# Fitting a Minibinder to an HNH Endonuclease

The site on this bacterial HNH endonuclease mixes nonpolar side chains with positively charged arginines. A binder must cover the oily patches without depriving nearby charges of water or a partner. Every structure and effect described here is computed rather than measured.

Target sequence: MPIRAENRYFYPIDWPQLSRTIRFKRAKGRCETCGRRHLARVRVLPDGRWIDLAVGDAWRDRRGRHSAWPDIIEVSRGKISVVVLACCHRDRDPVNNHISNLAAWCQWCNLDADRPSQRRRAGMTIKMRRSIGDLFSGPYRRW

Starting minibinder, 63 residues: SLEEALDEAMKEIGDGDVIKLRLPDPENDEELYVVFAGLEYMTKEEMLETLEEVKKEYVGKSQ

Each step mutates the working design, the best so far, and is compared with it. Only improvements are carried forward. Residues belong to the binder unless marked as the target's.

## The binder's strands and their surroundings

Step 1 makes K20->T in the first strand, where lysine has no stable partner. The predicted effect on binding is neutral. The binder shifts, and T20 rests against target T125 and forms backbone hydrogen bonds with target M124 and I126. New contacts need not bring a net gain.

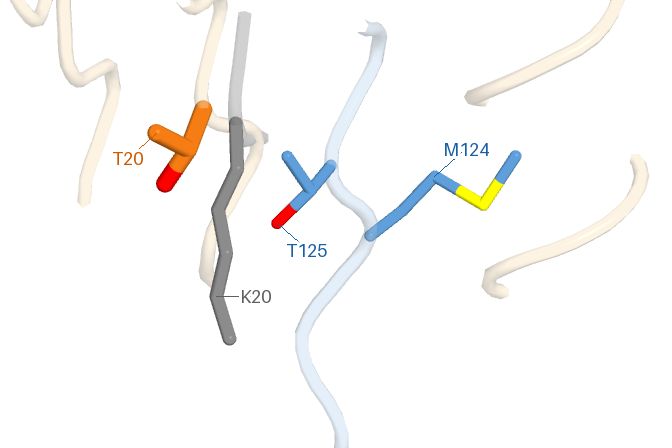
K20->T near target M124 and T125, with the old binder overlaid on the new pose, the old side chain gray, the new orange and the target's residues blue. Dashes in these pictures mark polar contacts in a single prediction; only those that persist from model to model count as bonds in the text.

Step 2 makes L32->E in the second strand, where leucine nestles against target R41, I80, S81 and V82. The modelled binder is far worse at binding. E32 reaches target I80 and forms a salt bridge with target R41, but Y58 loses its hold on target L39 and R41. An ion pair probably cannot repay the lost nonpolar packing.

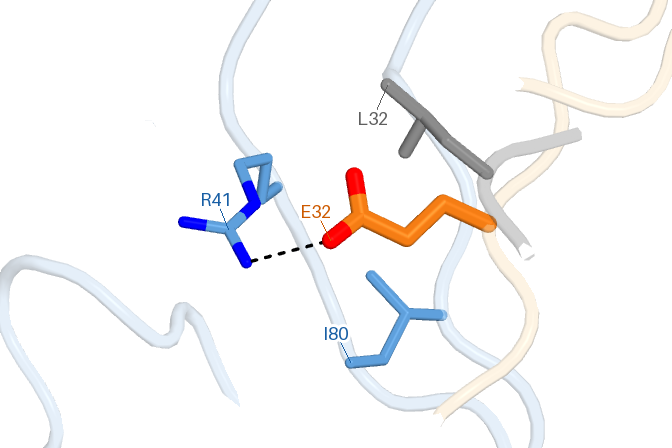
L32->E beside target R41 and I80, with the old binder overlaid on the new pose.

Step 3 makes V34->W, replacing a second-strand valine that touches target V82. The computed outcome is a large loss. No reliable binding pose emerges, suggesting that the bulky indole does not fit here.

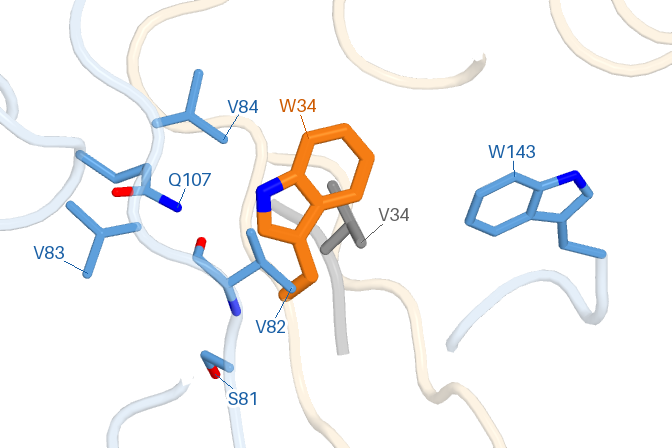
V34->W overlaid on the earlier pose, near target V82, V84, Q107 and W143.

Step 4 combines E12->L, L32->K and L51->Y. In the helices, E12 has no regular partner and L51 grazes target W143, while L32 covers the patch around target V82. The set greatly weakens predicted binding, and the binder cannot be placed with confidence. Another charge at position 32 is a plausible cause, though it is not isolated.

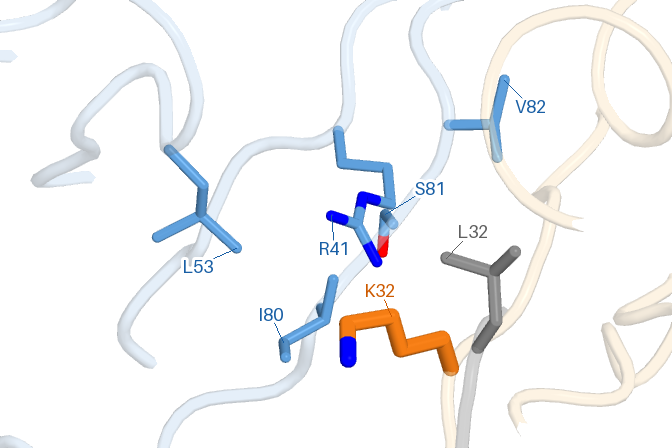
L32->K overlaid on the earlier pose, among target R41, L53, I80 and V82.

Step 5 makes E31->R, reversing a second-strand charge that only brushes target I80. The mutation appears detrimental to modelled binding. R31 still only brushes that residue, while a shift brings V35 onto target Q107 and V59 onto target F136. These contacts do not explain the loss.

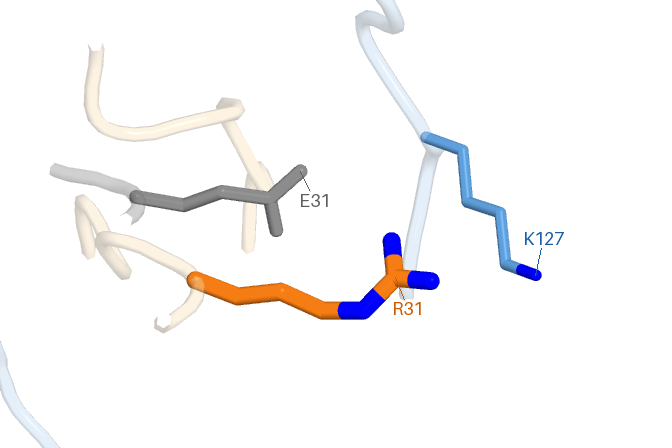
E31->R with target K127.

Step 6 combines I13->N, V35->T and M42->L. I13 in the first helix has no steady contact, V35 in the second strand grazes target V84 and Q107, and loop residue M42 lies against target V84 and A86. The prediction is a gain in affinity, and all three enter the working design.

N13 remains free and L42 retains target A86. T35 hydrogen-bonds to target Q107 and meets target L135 and Y140. Threonine keeps valine's strand-friendly branching while adding a hydroxyl, which may help, but the gain belongs to the set.

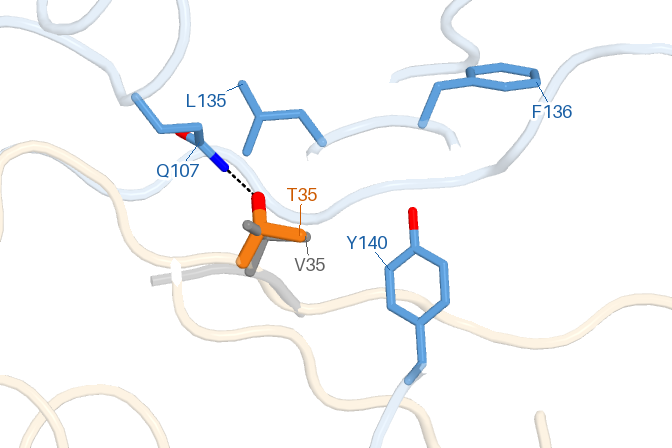
V35->T among target Q107, L135, F136 and Y140.

Step 7 combines V34->A, K44->E and E45->V. V34 touches target V82, while the other two, in the second helix, lack lasting contacts. The predicted effect is strongly unfavorable, with no dependable pose. Together with step 3, this suggests that position 34 needs a medium-sized side chain, although the helix mutations may contribute.

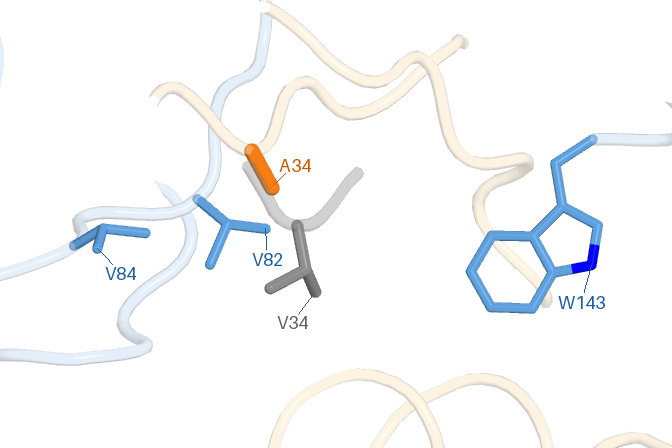
V34->A near target V82, V84 and W143.

## The second helix, loops and adjoining strands

Step 8 combines E31->V, E46->D and Y58->Q. E31 skims target I80 and E46 skims target S19, while Y58, in the second helix, leans on target R41 and hydrogen-bonds to the backbone of target L39. In the model, the variant binds less well. V31 and Q58 make only glancing contacts, D46 holds none, and E12 loses a salt bridge to target R141. The blame cannot be assigned to one mutation.

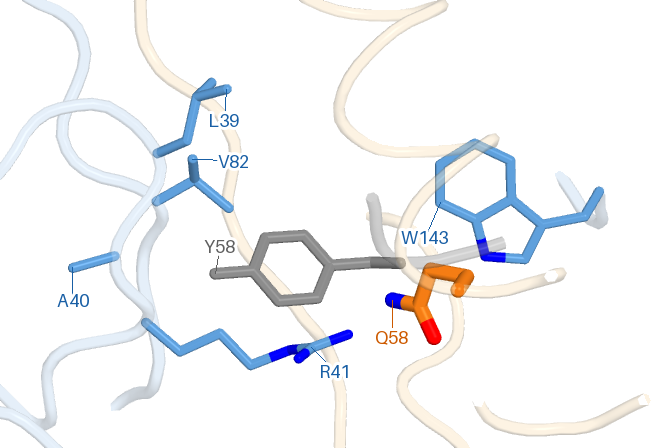
Y58->Q near target L39, R41, V82 and W143.

Step 9 makes G14->W at a loop position with no consistent target contact. The expected outcome for binding is a loss. W14 finds no partner either, and E30 slips off target I80. The contacts explain little, but the loop may need glycine's backbone freedom.

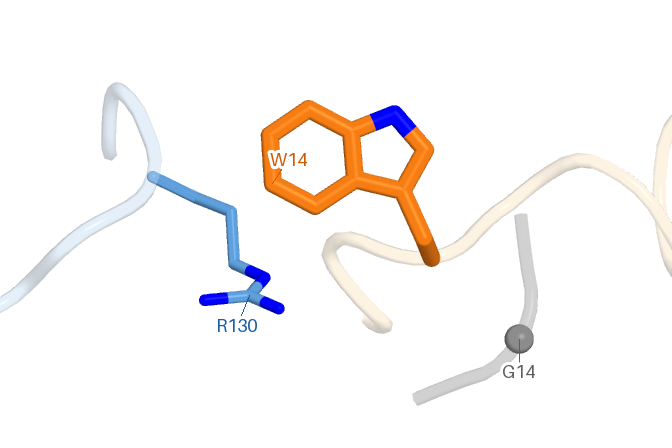
G14->W near target R130, with the old binder overlaid on the new pose.

Step 10 combines K20->T, Y41->E and T50->V. K20 by now engages target D134, S137, Y140 and R141. Loop residue Y41 touches target C88 and H89, and T50, in the second helix, touches target V84. The set strengthens predicted binding and joins the working design.

T20 gives up lysine's contacts. E41 hydrogen-bonds to target Y11 and, through its backbone, to target W15, and also lies against target C87. V50 spans target L39 and V84. A better-seated loop and a nonpolar match at position 50 are both plausible reasons, though neither is tested alone.

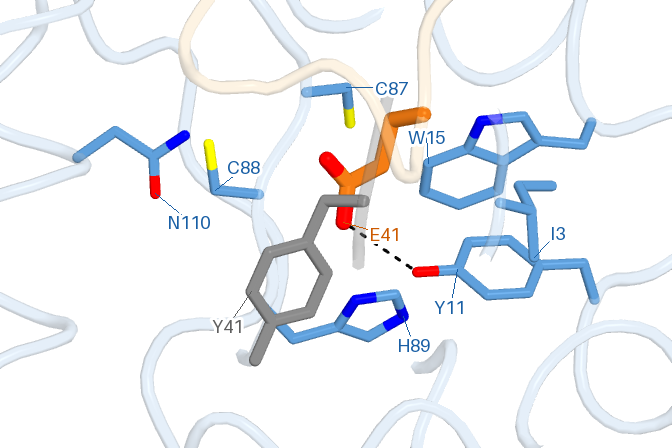
Y41->E among target Y11, W15, C87, C88 and H89.

Step 11 makes Y58->I, removing the ring against target R41 and the hydrogen bond to target L39. The mutation appears inconsequential for computed binding. I58 has no stable contact in the shifted pose, so tyrosine's interactions seem dispensable here, which cautions against blaming step 8 on their loss.

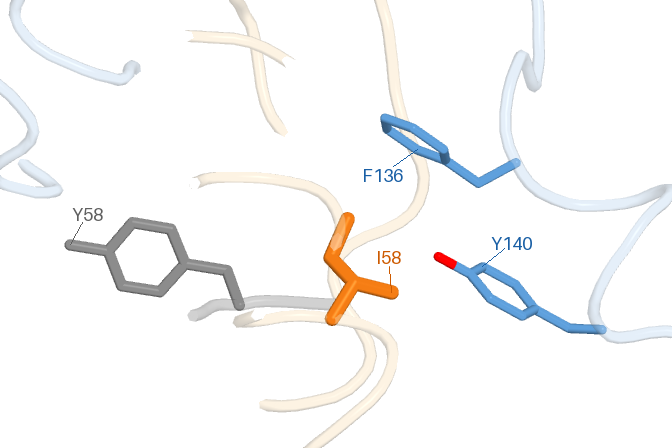
Y58->I near target F136 and Y140, with the old binder overlaid on the new pose.

Step 12 makes D15->S, removing a loop charge with no fixed target partner. The prediction is no real difference in affinity. S15 is equally unengaged, which probably explains the tolerance.

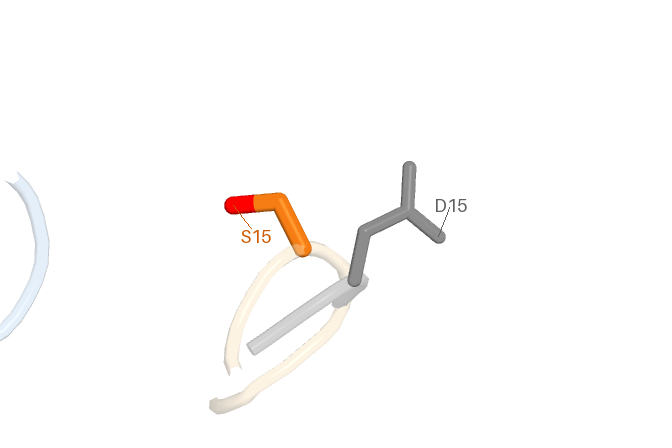
D15->S, with the old binder overlaid on the new pose and no target residue close enough to draw.

Step 13 combines E27->Y, Y33->P and L39->Y. In the loops, E27 pairs with target R41 and binder L39 touches target M1. Y33 lies on target K79 and S81 and shares backbone hydrogen bonds with target I80 and V82. The modelled effect on binding is strongly unfavorable.

Y27 loses the salt bridge, Y39 meets target D114, and P33 merely grazes the target strand. Proline lacks an amide hydrogen, so broken strand pairing is a likely, though not isolated, cause.

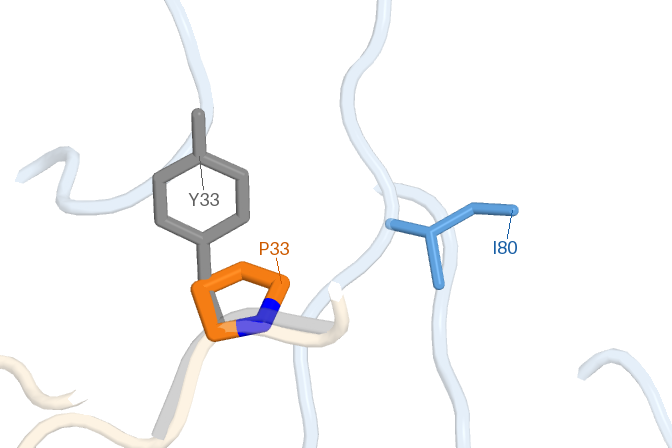
Y33->P beside target I80, with the old binder overlaid on the new pose.

Step 14 combines E27->L, E31->Q and E41->N. E27 pairs with target R41, E31 brushes target I80, and E41 engages target Y11, W15 and C87. The modelled binder is no better or worse at binding. L27 rests on target R41, Q31 stays peripheral, and N41 keeps target W15 while hydrogen-bonding to target C87 and H89. Neutral side chains can apparently stand in for these acids.

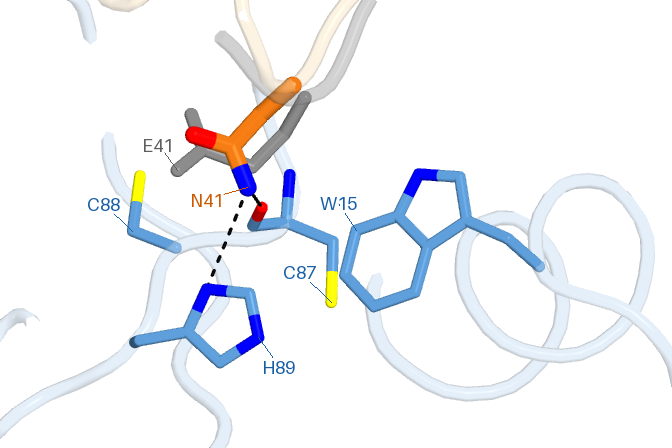
E41->N among target W15, C87, C88 and H89, with the old binder overlaid on the new pose.

## The helices and the rim of the site

Step 15 makes E46->D alone, shortening a side chain that now forms a salt bridge with target R23. The computed outcome is a gain, and the working design takes it. D46 keeps the bridge, and the binder shifts so that D17 pairs with target R121. The shorter acid may seat the binder better. In step 8, it came with other mutations and had no such bridge.

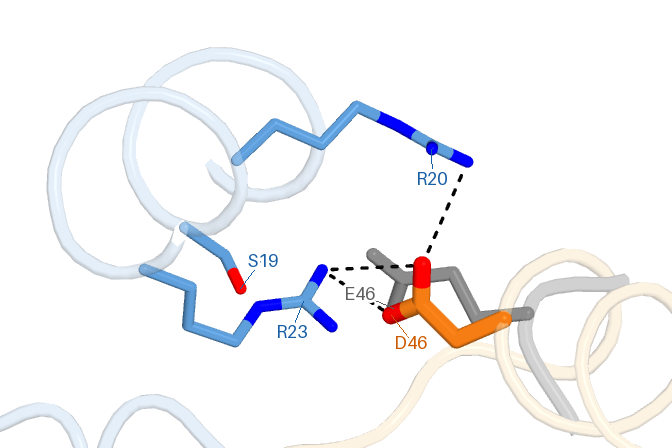
E46->D near target S19, R20 and R23, with the old binder overlaid on the new pose.

Step 16 makes L6->K in the first helix, where leucine lightly touches target L135. This greatly weakens predicted binding. K6 has no steady partner, A5 leaves target L135, and D17 no longer packs against target R121. Leucine may support the binder's own core, where a charge would be costly.

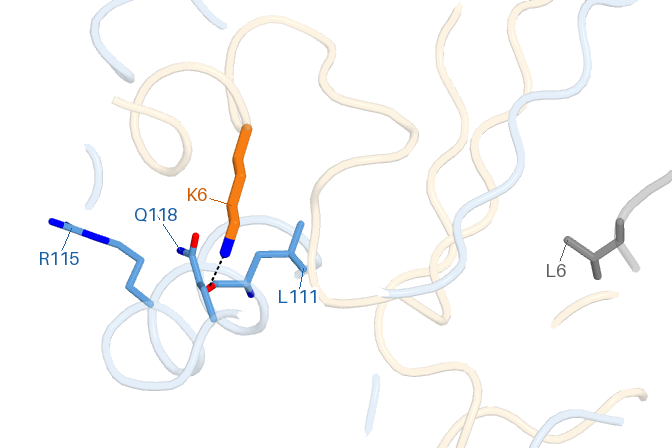
L6->K near target L111, R115 and Q118, with the old binder overlaid on the new pose.

Step 17 combines S1->F, N13->Y and K44->M, at the amino terminus and in the two helices, where none has a lasting contact. The set appears highly detrimental to modelled binding. F1 lies against target P139, Y140 and R141, and Y13 against target M124, while M44 stays free. A5 and L21 both leave target L135, so the new rings may draw the binder into a poorer arrangement.

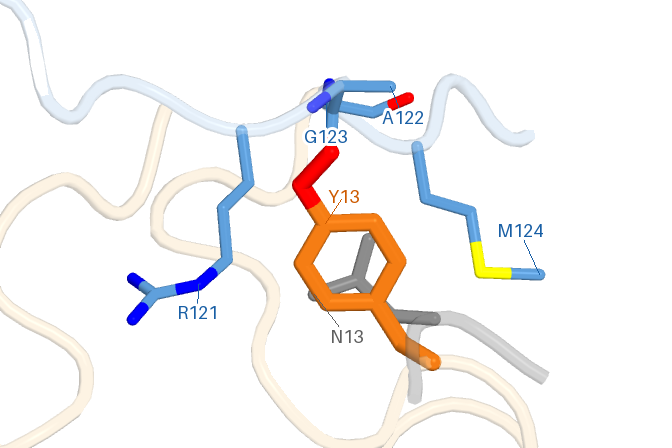
N13->Y near target R121, A122, G123 and M124.

Step 18 makes E40->A in a loop, where glutamate rests on target R4 and hydrogen-bonds to target N7. The prediction is a loss in affinity. A40 touches target Y11 instead, and the bridge from D17 to target R121 disappears. Alanine probably lacks the reach and polarity to hold this edge.

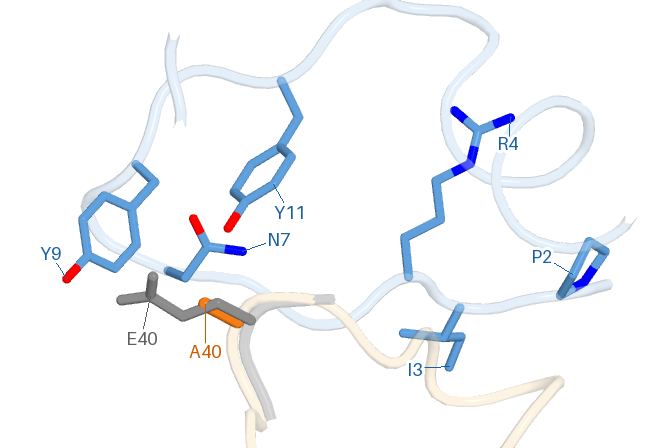
E40->A near target R4, N7 and Y11.

## What the target asks of a binder

The best design comes from step 15 and carries I13->N, K20->T, V35->T, Y41->E, M42->L, E46->D and T50->V. It is predicted to bind far better than the start, with a confidently modelled interface.

Final sequence: SLEEALDEAMKENGDGDVITLRLPDPENDEELYVTFAGLEELTKEDMLEVLEEVKKEYVGKSQ

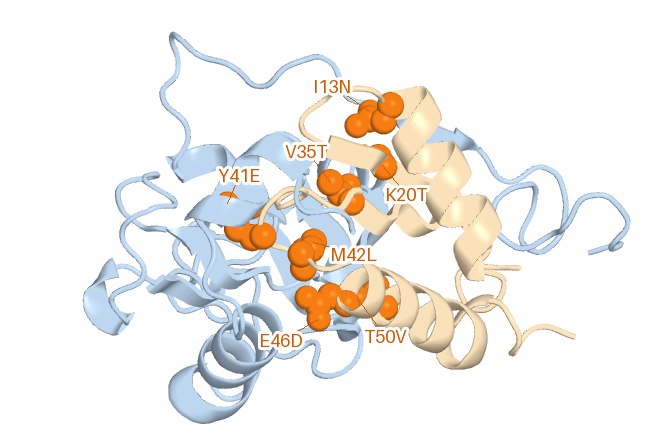
The final complex, with the target pale blue, the binder pale orange and the side chains that differ from the start as orange spheres.

The predictions favor a binder strand that pairs through the backbone of Y33 with target I80 and V82, flanked by leucine at 32 and valine at 34. Nonpolar F36, L42 and V50 extend the cover over target V84, A86 and L39, and threonine at 35 sits against target Q107, although the mutations at 35, 42 and 50 are tested only in groups.

Around this center, the predictions favor acids facing target arginines: aspartate at 46 for R23, glutamate at 40 for R4, and D17, D25 and E30 for target R121, R41 and R43, respectively. Position 41 accepts glutamate or asparagine beside target W15, and position 58 tolerates isoleucine.

They disfavor a charge at 32, tryptophan at 34 or 14, lysine at 6, arginine at 31 and alanine at 40. Grouped mutations also caution against proline at 33, alanine at 34 and aromatic rings at 1 and 13.